Q: What surface of the target does the binder cover? The target is the cytochrome c biogenesis protein TlpA from Roseobacteraceae: MLEKLRLALYGLALTLATPALALDPALLIGEMETLEPVESYTPAITGYLREDGSTGDLSDYAGKVVVLNFWATWCGPCKAEMPSLQALQDELGPEGLDVVTVAFGRHNPAAMRDFWDDAGITSLPLYLDPQTELARGLEVRGLPHSFVIGRDGRILAQLIGDADWSAPETLAVIRAYLEDEAPE
The starting binder is: DKEIRELIEILDEFSDKFDKKMDKRLEELDKKFPKNSKEYKKYRKLANEYMYFQNFMYELLDILRKLA

Predicted structure:
Amino acid sequence: MLEKLRLALYGLALTLATPALALDPALLIGEMETLEPVESYTPAITGYLREDGSTGDLSDYAGKVVVLNFWATWCGPCKAEMPSLQALQDELGPEGLDVVTVAFGRHNPAAMRDFWDDAGITSLPLYLDPQTELARGLEVRGLPHSFVIGRDGRILAQLIGDADWSAPETLAVIRAYLEDEAPE
Amino acid sequence: DKEIRELIEILDEFSDKFDKKMDKRLEELDKKFPKNSKEYKKYRKLANEYMYFQNFMYELLDILRKLA
């Protein structure tokens, strides 16, 4: 009897032990149920285009936790969630979060701007991946597709599909990443 | 290599024309059906296959550009 109790306690302790980069799985509820924490890695491709054709790089966000979102003008679920991504930025931006959007594939600049204006998006950048190099490097397989990136530029998690990024459980998850990635 | 550069121009022009038509059609289909319908699910599958086709075309263009 005592040996079975000791084995149960060791098993419970092992299930409570988390790696330094692992998110507490109890936070993955509601809108965050489909968030997939990953073994962290540095992406090989980090470049994107700005609307003016100049190049940018995800390394410019070093020191921030980043929510990276891929979308397209034809993707209804992508457009439906975009206001919640702005709300996430507005709430957690002061805490060290940046939400970064990247349009997948070739898009009509006027159509992208029309959606941005119609949706009232004012606090998110509109970046471009017209030859899909960034999306291919991150293995984007459907839209919307989002990533959580740590302050050192490593991919920590992904979410395939839409979510309410302003939901209380979303804020709790992102705050947990902000706390775990706090600068020294 | 002139022949490889010509293939690049052909494929890039085709991809641009095809993408414009597909983007317009997918936008129409996204609005046409209720989001919980079988028709909407078919549209989403078409959209995913279009993404794979785009990725394939750009990977092919990348290879050709390295050879040019």
């Amino acid at each position: 009897m005592l040996e079975k109790l000791r084995l149960a306690l060791y098993g419970l302790a092992l299930t409570l032990a988390t790696p330094a980069l692992a998110l507490d799985p109890a936070l993955l509820i509601g809108e965050m149920e489909t968030l997939e924490p990953v073994e962290s890695y540095t992406p090989a491709i980090t470049g994107y285009l700005r609307e003016d054709g100049s190049t940018g790089d995800l390394s410019d966000y070093a020191g921030k936790v980043v929510v990276l979102n891929f979308w397209a003008t034809w993707c209804g679920p992508c457009k439906a969630e975009m206001p919640s991504l702005q709300a996430l930025q507005d709430e957690l931006g002061p805490e060290g979060l940046d939400v970064v959007t990247v349009a997948f594939g070739r898009h009509n600049p006027a159509a992208m701007r029309d959606f941005w204006d119609d949706a009232g998006i004012t606090s998110l950048p509109l970046y471009l991946d017209p030859q899909t190099e960034l999306a291919r490097g991150l293995e984007v397989r459907g839209l919307p597709h989002s990533f959580v990136i740590g302050r050192d530029g490593r991919i920590l998690a992904q979410l395939i599909g839409d979510a309410d990024w302003s939901a209380p459980e979303t804020l709790a998850v992102i705050r947990a990443y902000l706390e775990d990635e706090a600068p020294e | 290599d002139k022949e490889i550069r010509e293939l690049i121009e052909i494929l890039d022009e085709f991809s641009d024309k095809f993408d414009k038509k597909m983007d317009k059609r997918l936008e129409e289909l996204d609005k046409k059906f209720p989001k919980n319908s079988k028709e909407y699910k078919k549209y989403r599958k078409l959209a995913n296959e279009y993404m794979y086709f785009q990725n394939f075309m750009y990977e092919l263009l990348d290879i050709l550009r390295k050879l040019a």

A: Its two helices lie across a patch made mostly of loops. The target's Trp74 sits toward one end, Phe104 and the Arg141 to Leu143 loop near the middle, and Arg106, Gln131, Thr132 and Arg136 toward the other end. All structures and binding outcomes here are computed, not measured. Each trial mutates the template, meaning the best binder so far.

Q: The first trial is Leu26Glu+Glu27Arg+Ala47Tyr. All three original residues rest against the target's Trp74. What happens?

A: The calculation disfavors it and finds no reliable placement for the binder. New charges and a bulky ring may disturb the fit around the tryptophan, though no single mutation can be blamed.

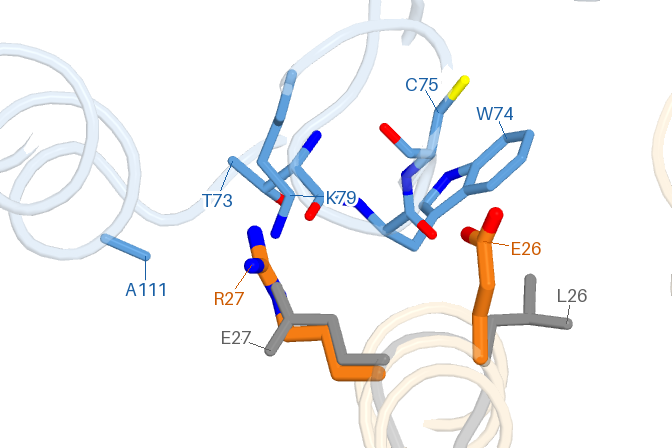
Glu27Arg and Leu26Glu, laid onto the template's pose near target Thr73, Trp74 and Lys79, with old side chains gray, new ones orange and target residues blue. The close-ups each come from a single predicted structure, whose polar contacts are dashed; a bond that most other predictions lack is treated as absent in the text.

Q: What about Tyr58Phe? The tyrosine hydrogen-bonds to the target's Arg106 and lies against that residue, Gln131 and Thr132.

A: This is predicted to boost binding and becomes the template. Phe58 keeps the packing without the hydrogen bond, while the binder's Asp12 gains a backbone hydrogen bond with Arg106. The ring seems more useful here than its hydroxyl.

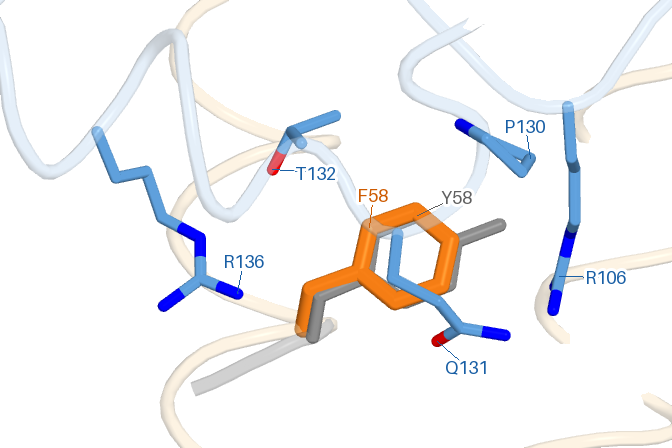
Tyr58Phe beside target Arg106, Gln131 and Thr132.

Q: Met51 nestles among the target's Trp74, Phe104 and Val140 to Leu143. How does Met51Phe fare?

A: It is disfavored by the calculation, and the binding pose becomes uncertain. A rigid ring probably fits poorly where the slimmer methionine can bend.

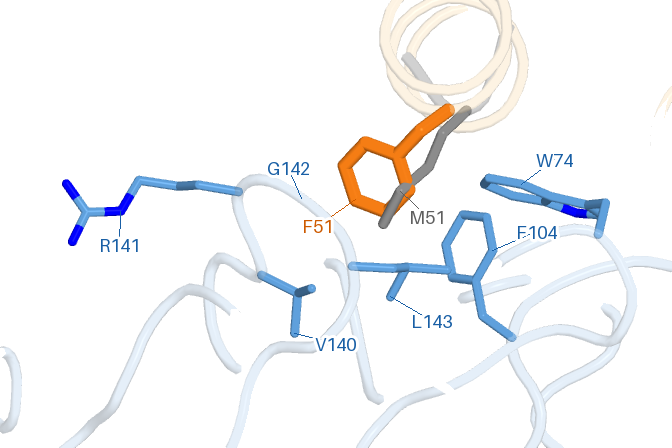
Met51Phe among target Trp74, Phe104 and Val140 to Leu143.

Q: Take Asp19Asn+Lys20Asn+Met51Val. Asp19 and Lys20 touch the target's His107, and Met51 fills that same pocket.

A: Predicted binding diminishes sharply, with no trustworthy pose. Valine may be too short to fill the pocket, but the two lost charges could also matter.

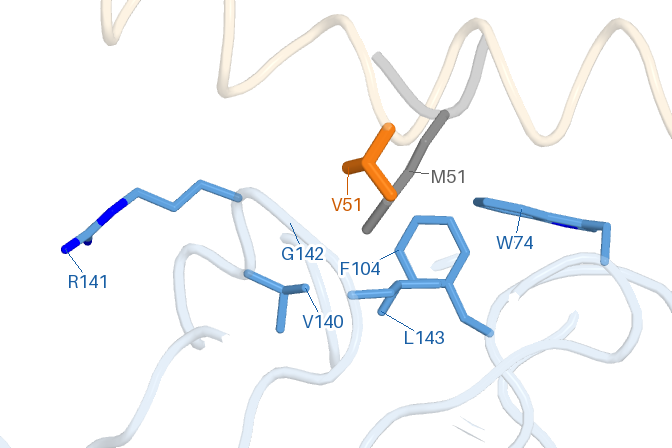
Met51Val with target Trp74, Phe104 and Leu143.

Q: And Asn48Gln+Asn55Leu+Asp62Ser? Asn48 grazes the target's Arg141 to Leu143. Asn55 hydrogen-bonds to Thr132 and touches Phe104 and Arg136, and Asp62 forms a salt bridge with Arg136.

A: The calculation strongly favors this set, making it the template. Gln48 reaches the backbone of Arg141 with a hydrogen bond, Leu55 lies against Phe104 and Arg136, and Ser62 only brushes Arg136. Elsewhere, the binder's Tyr43 gains a hydrogen bond to the target's Gly76 backbone and Tyr50 meets Trp74, while Asp30 and Arg44 lose bonds to the target backbone. Glutamine's reach and leucine's nonpolar surface plausibly help, but their shares cannot be separated.

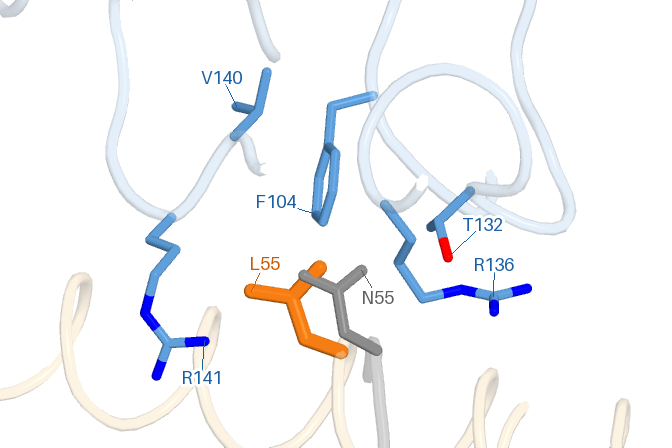
Asn55Leu near target Phe104, Thr132 and Arg136.

Q: Next is Met51Phe+Gln54Met+Glu59Lys. Met51 occupies its pocket, Gln54 touches the target's Phe104, and Glu59 forms a salt bridge with Arg136.

A: It is heavily disfavored, and the calculation cannot settle on a pose. Phe51 is already disfavored alone, and Lys59 likely adds repulsion by putting a positive charge near the arginine.

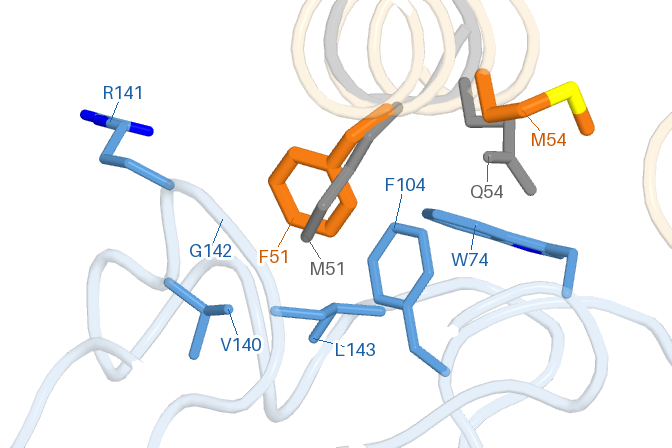
Met51Phe and Gln54Met near target Trp74, Phe104 and Leu143.

Q: How about Tyr43Ser+Phe58Lys+Arg65His? Tyr43 hydrogen-bonds to the target backbone at Trp74 and Gly76, Phe58 rests on Arg106 and Pro130 to Thr132, and Arg65 hydrogen-bonds to Gln131.

A: These are predicted to diminish binding greatly. Ser43 and His65 make no lasting contact. Lys58 hydrogen-bonds to Gln131 but leaves Arg106, which also loses its bonds to the binder's Asp12, Ser15 and Asp19. Shorter side chains and a positive charge between target arginines probably loosen both ends of the interface.

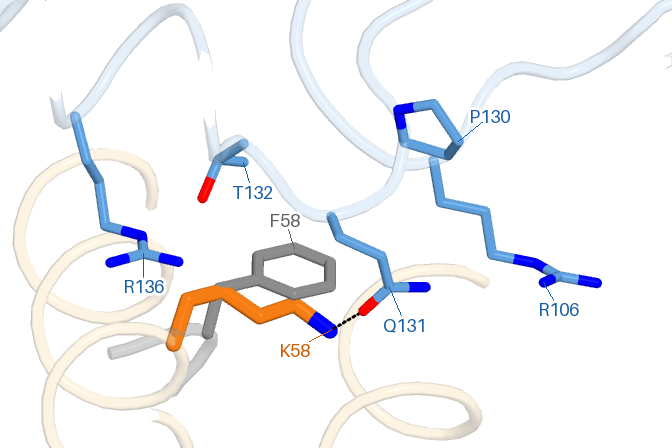
Phe58Lys near target Arg106, Gln131 and Arg136.

Q: What of Asp23Ser+Phe58Leu+Leu61Val? Asp23 touches the target's Trp74, Phe58 spans Arg106 and Pro130 to Thr132, and Leu61 skims Arg106.

A: The calculation disfavors it by a wide margin. Ser23 still meets Trp74, but Leu58 touches only Thr132 and Val61 loses contact. The binder's Ser15, Asp16 and Asp19 also give up interactions with Arg106. The smaller residues at 58 and 61 may leave that arginine poorly supported.

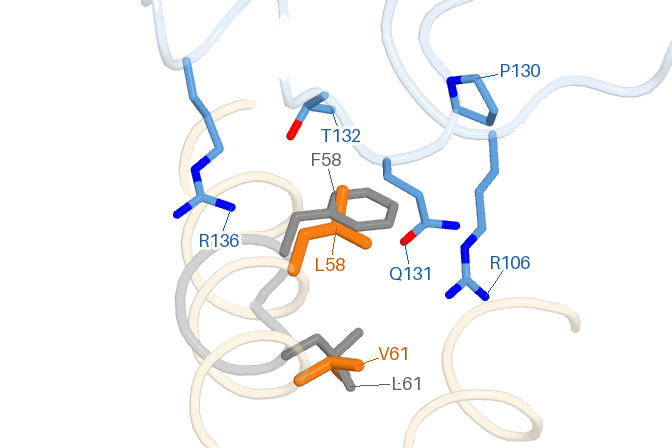
Phe58Leu and Leu61Val near target Arg106 and Thr132.

Q: Consider Asp23Ser+Arg44Leu+Met51Leu. Asp23 lies against the target's Trp74, Arg44 against Pro77, and Met51 in the pocket by Phe104.

A: A boost in binding is predicted, and this becomes the template. Ser23 and Leu44 keep the same partners, and Leu51 retains the pocket contacts apart from Val140. Removing charges beside nonpolar rings may help, though the contacts show no clear cause. Ser23 also appears in the previous trial, so it is unlikely to explain that decline alone.

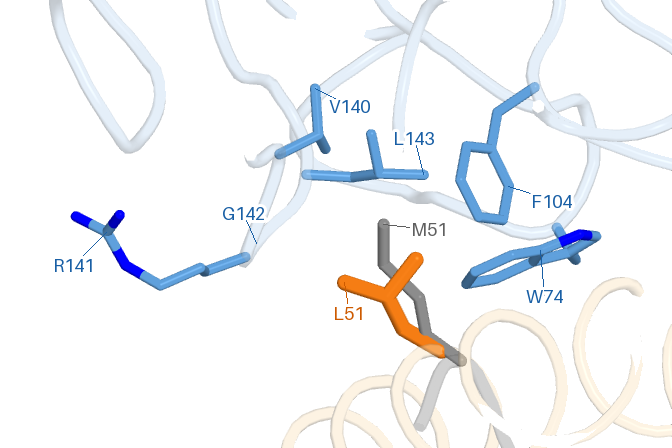
Met51Leu among target Trp74, Phe104 and Leu143.

Q: Asp16 leans on the target's Arg106. What does Asp16Ala do?

A: Predicted binding is essentially unchanged, so the template stays. Alanine still touches Arg106. The charge at 16 seems dispensable, perhaps because the binder's Asp12 and Asp19 already pair with that arginine.

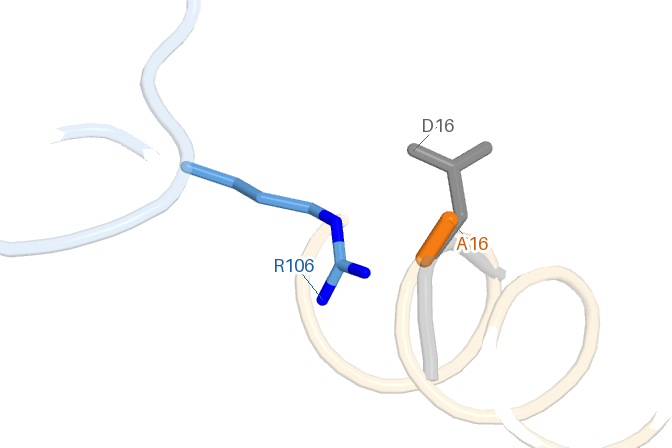
Asp16Ala beside target Arg106.

Q: And Leu26Phe, where the leucine sits against the target's Trp74?

A: The calculation disfavors the swap. Phe26 makes only glancing contact with Trp74, suggesting that leucine's shape suits this spot better than a larger, flat ring.

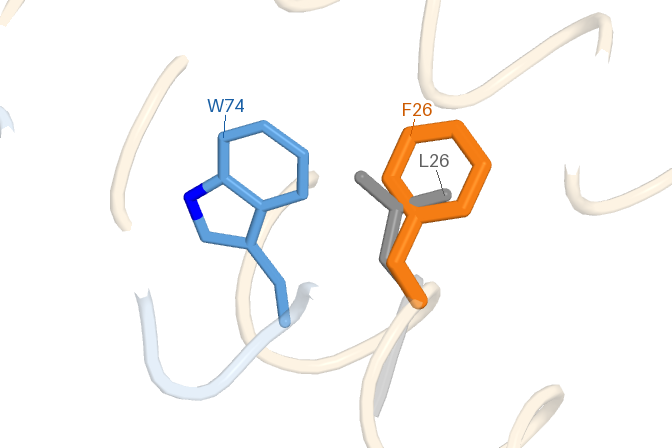
Leu26Phe beside target Trp74.

Q: Then comes Asp16Leu+Glu27Ile+Phe58Arg. Asp16 touches the target's Arg106, and Glu27 hydrogen-bonds to Thr73 and touches Trp74. Phe58 now contacts Arg106, Gln131, Thr132 and Arg136.

A: This is predicted to diminish binding. Leu16 and Ile27 keep their packing, but the Thr73 hydrogen bond goes. Arg58 bonds to Gln131 while bringing its positive charge close to Arg106, and the binder loses its Asp12 salt bridge and Arg65 hydrogen bond. Repulsion is a likely contributor.

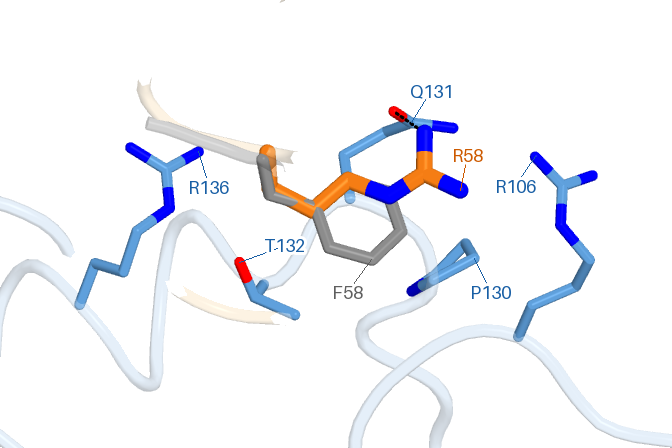
Phe58Arg near target Arg106, Gln131 and Arg136.

Q: What happens with Leu26Gly+Tyr43Asp+Phe58Tyr? Leu26 touches the target's Trp74, Tyr43 bonds to the backbone there and at Gly76, and Phe58 lies between Arg106 and Arg136.

A: It is strongly disfavored, with no dependable pose. Glycine removes a packing side chain and tends to weaken helices, while aspartate probably cannot match tyrosine's reach. Tyr58 also reverses an earlier gain.

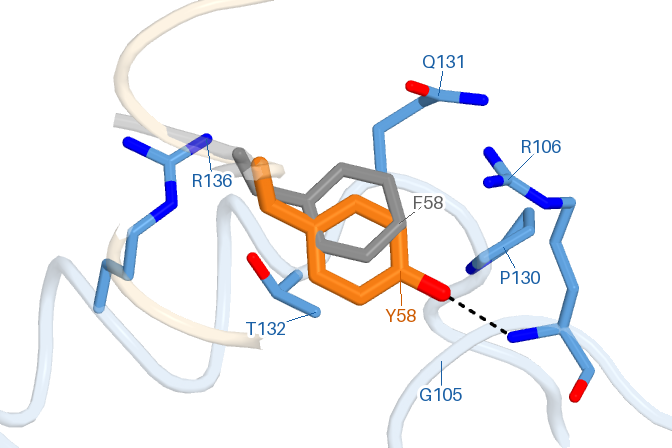
Phe58Tyr near target Arg106, Pro130 and Gln131.

Q: And Tyr50Leu+Phe58Leu+Glu59Asp? Tyr50 rests on the target's Trp74, Phe58 holds its place by Arg106, and Glu59 pairs with Arg136.

A: Binding is predicted to diminish steeply, and the binder's placement is unresolved. Each side chain shrinks, which may open gaps and stretch the salt bridge. Both trials with Leu58 fare badly, though neither tests it alone.

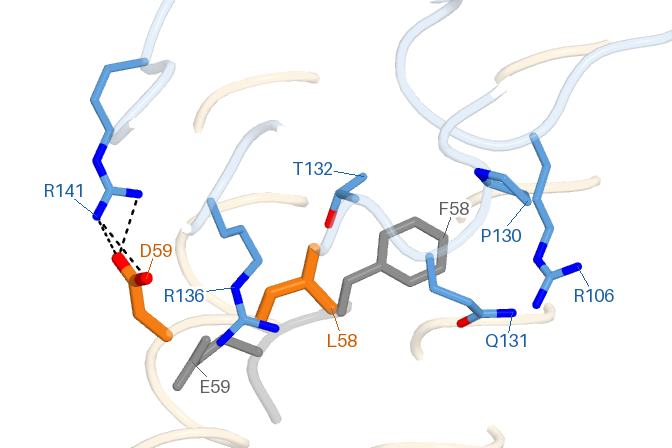
Phe58Leu and Glu59Asp near target Arg106, Thr132 and Arg136.

Q: How does Ser15Arg+Asp16Glu+Phe58Tyr fare? Ser15 hydrogen-bonds to the target's Arg106, which Asp16 and Phe58 both touch.

A: The calculation rates it about level with the template, which is kept. Arg15 hardly reaches Arg106, and Glu16 forms a salt bridge with it while those from the binder's Asp12 and Asp19 disappear. Tyr58 hydrogen-bonds to the target's Pro130 backbone. Gains and losses appear to cancel, so tyrosine is tolerable in this company.

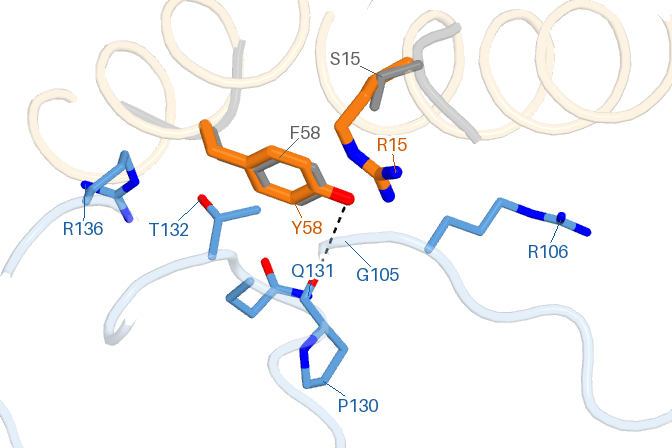
Phe58Tyr and Ser15Arg near target Arg106 and Pro130.

Q: What about Ser15Ile+Asp19Trp+Phe58Glu? All three original residues meet the target's Arg106: Ser15 by a hydrogen bond, Asp19 by a salt bridge and Phe58 by packing.

A: There is no real change in predicted binding, and the template stands. Ile15 touches Arg106, and Trp19 hydrogen-bonds to its backbone while covering it, His107 and Asn108. Glu58 forms a salt bridge with Arg106, though the binder's Arg65 lets go of Gln131. The ring and the acid seem to have traded roles around the arginine.

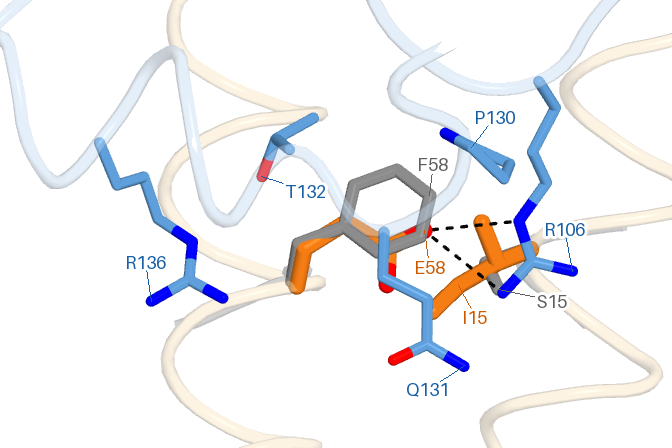
Phe58Glu and Ser15Ile near target Arg106, Gln131 and Thr132.

Q: Which design comes out best overall?

A: The template from the ninth trial, which carries Asp23Ser+Arg44Leu+Asn48Gln+Met51Leu+Asn55Leu+Tyr58Phe+Asp62Ser. The calculation favors it greatly over the start and models its interface confidently. Its sequence is: DKEIRELIEILDEFSDKFDKKMSKRLEELDKKFPKNSKEYKKYLKLAQEYLYFQLFMFELLSILRKLA

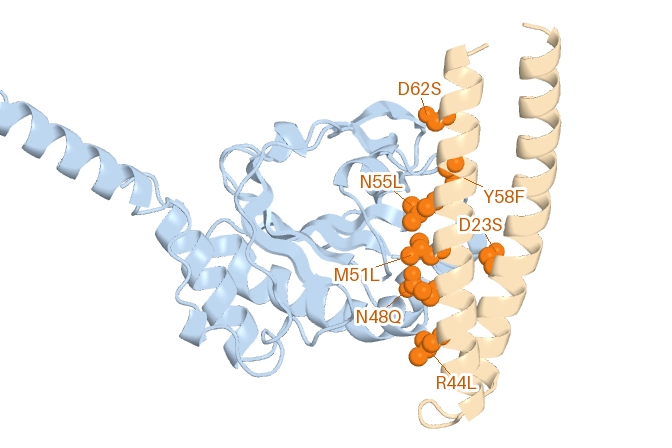
The whole final complex, with the target pale blue, the binder pale orange and side chains that differ from the start as orange spheres.

Q: So what does this target want from a binder?

A: The predictions favor a close-fitting nonpolar center: leucine or methionine at binder position 51, between the target's Trp74 and Phe104, with Leu55 beside it. Binder Leu26, Ala47 and Tyr50 surround Trp74, and Leu44 covers Pro77. Polar side chains with enough reach, Tyr43 and Gln48, bond to the target backbone. Many of these preferences rest on combined mutations and are tentative.

Around the target's Arg106 and Arg136, the predictions favor Phe58 together with acids such as the binder's Asp12, Asp19 and Glu59. Position 16 tolerates alanine, and tyrosine or glutamate at 58 holds level only alongside other changes. They argue against phenylalanine at 26 or 51 and, less directly, against positive charge at 58 or 59 and shorter side chains at 43, 51 or 58.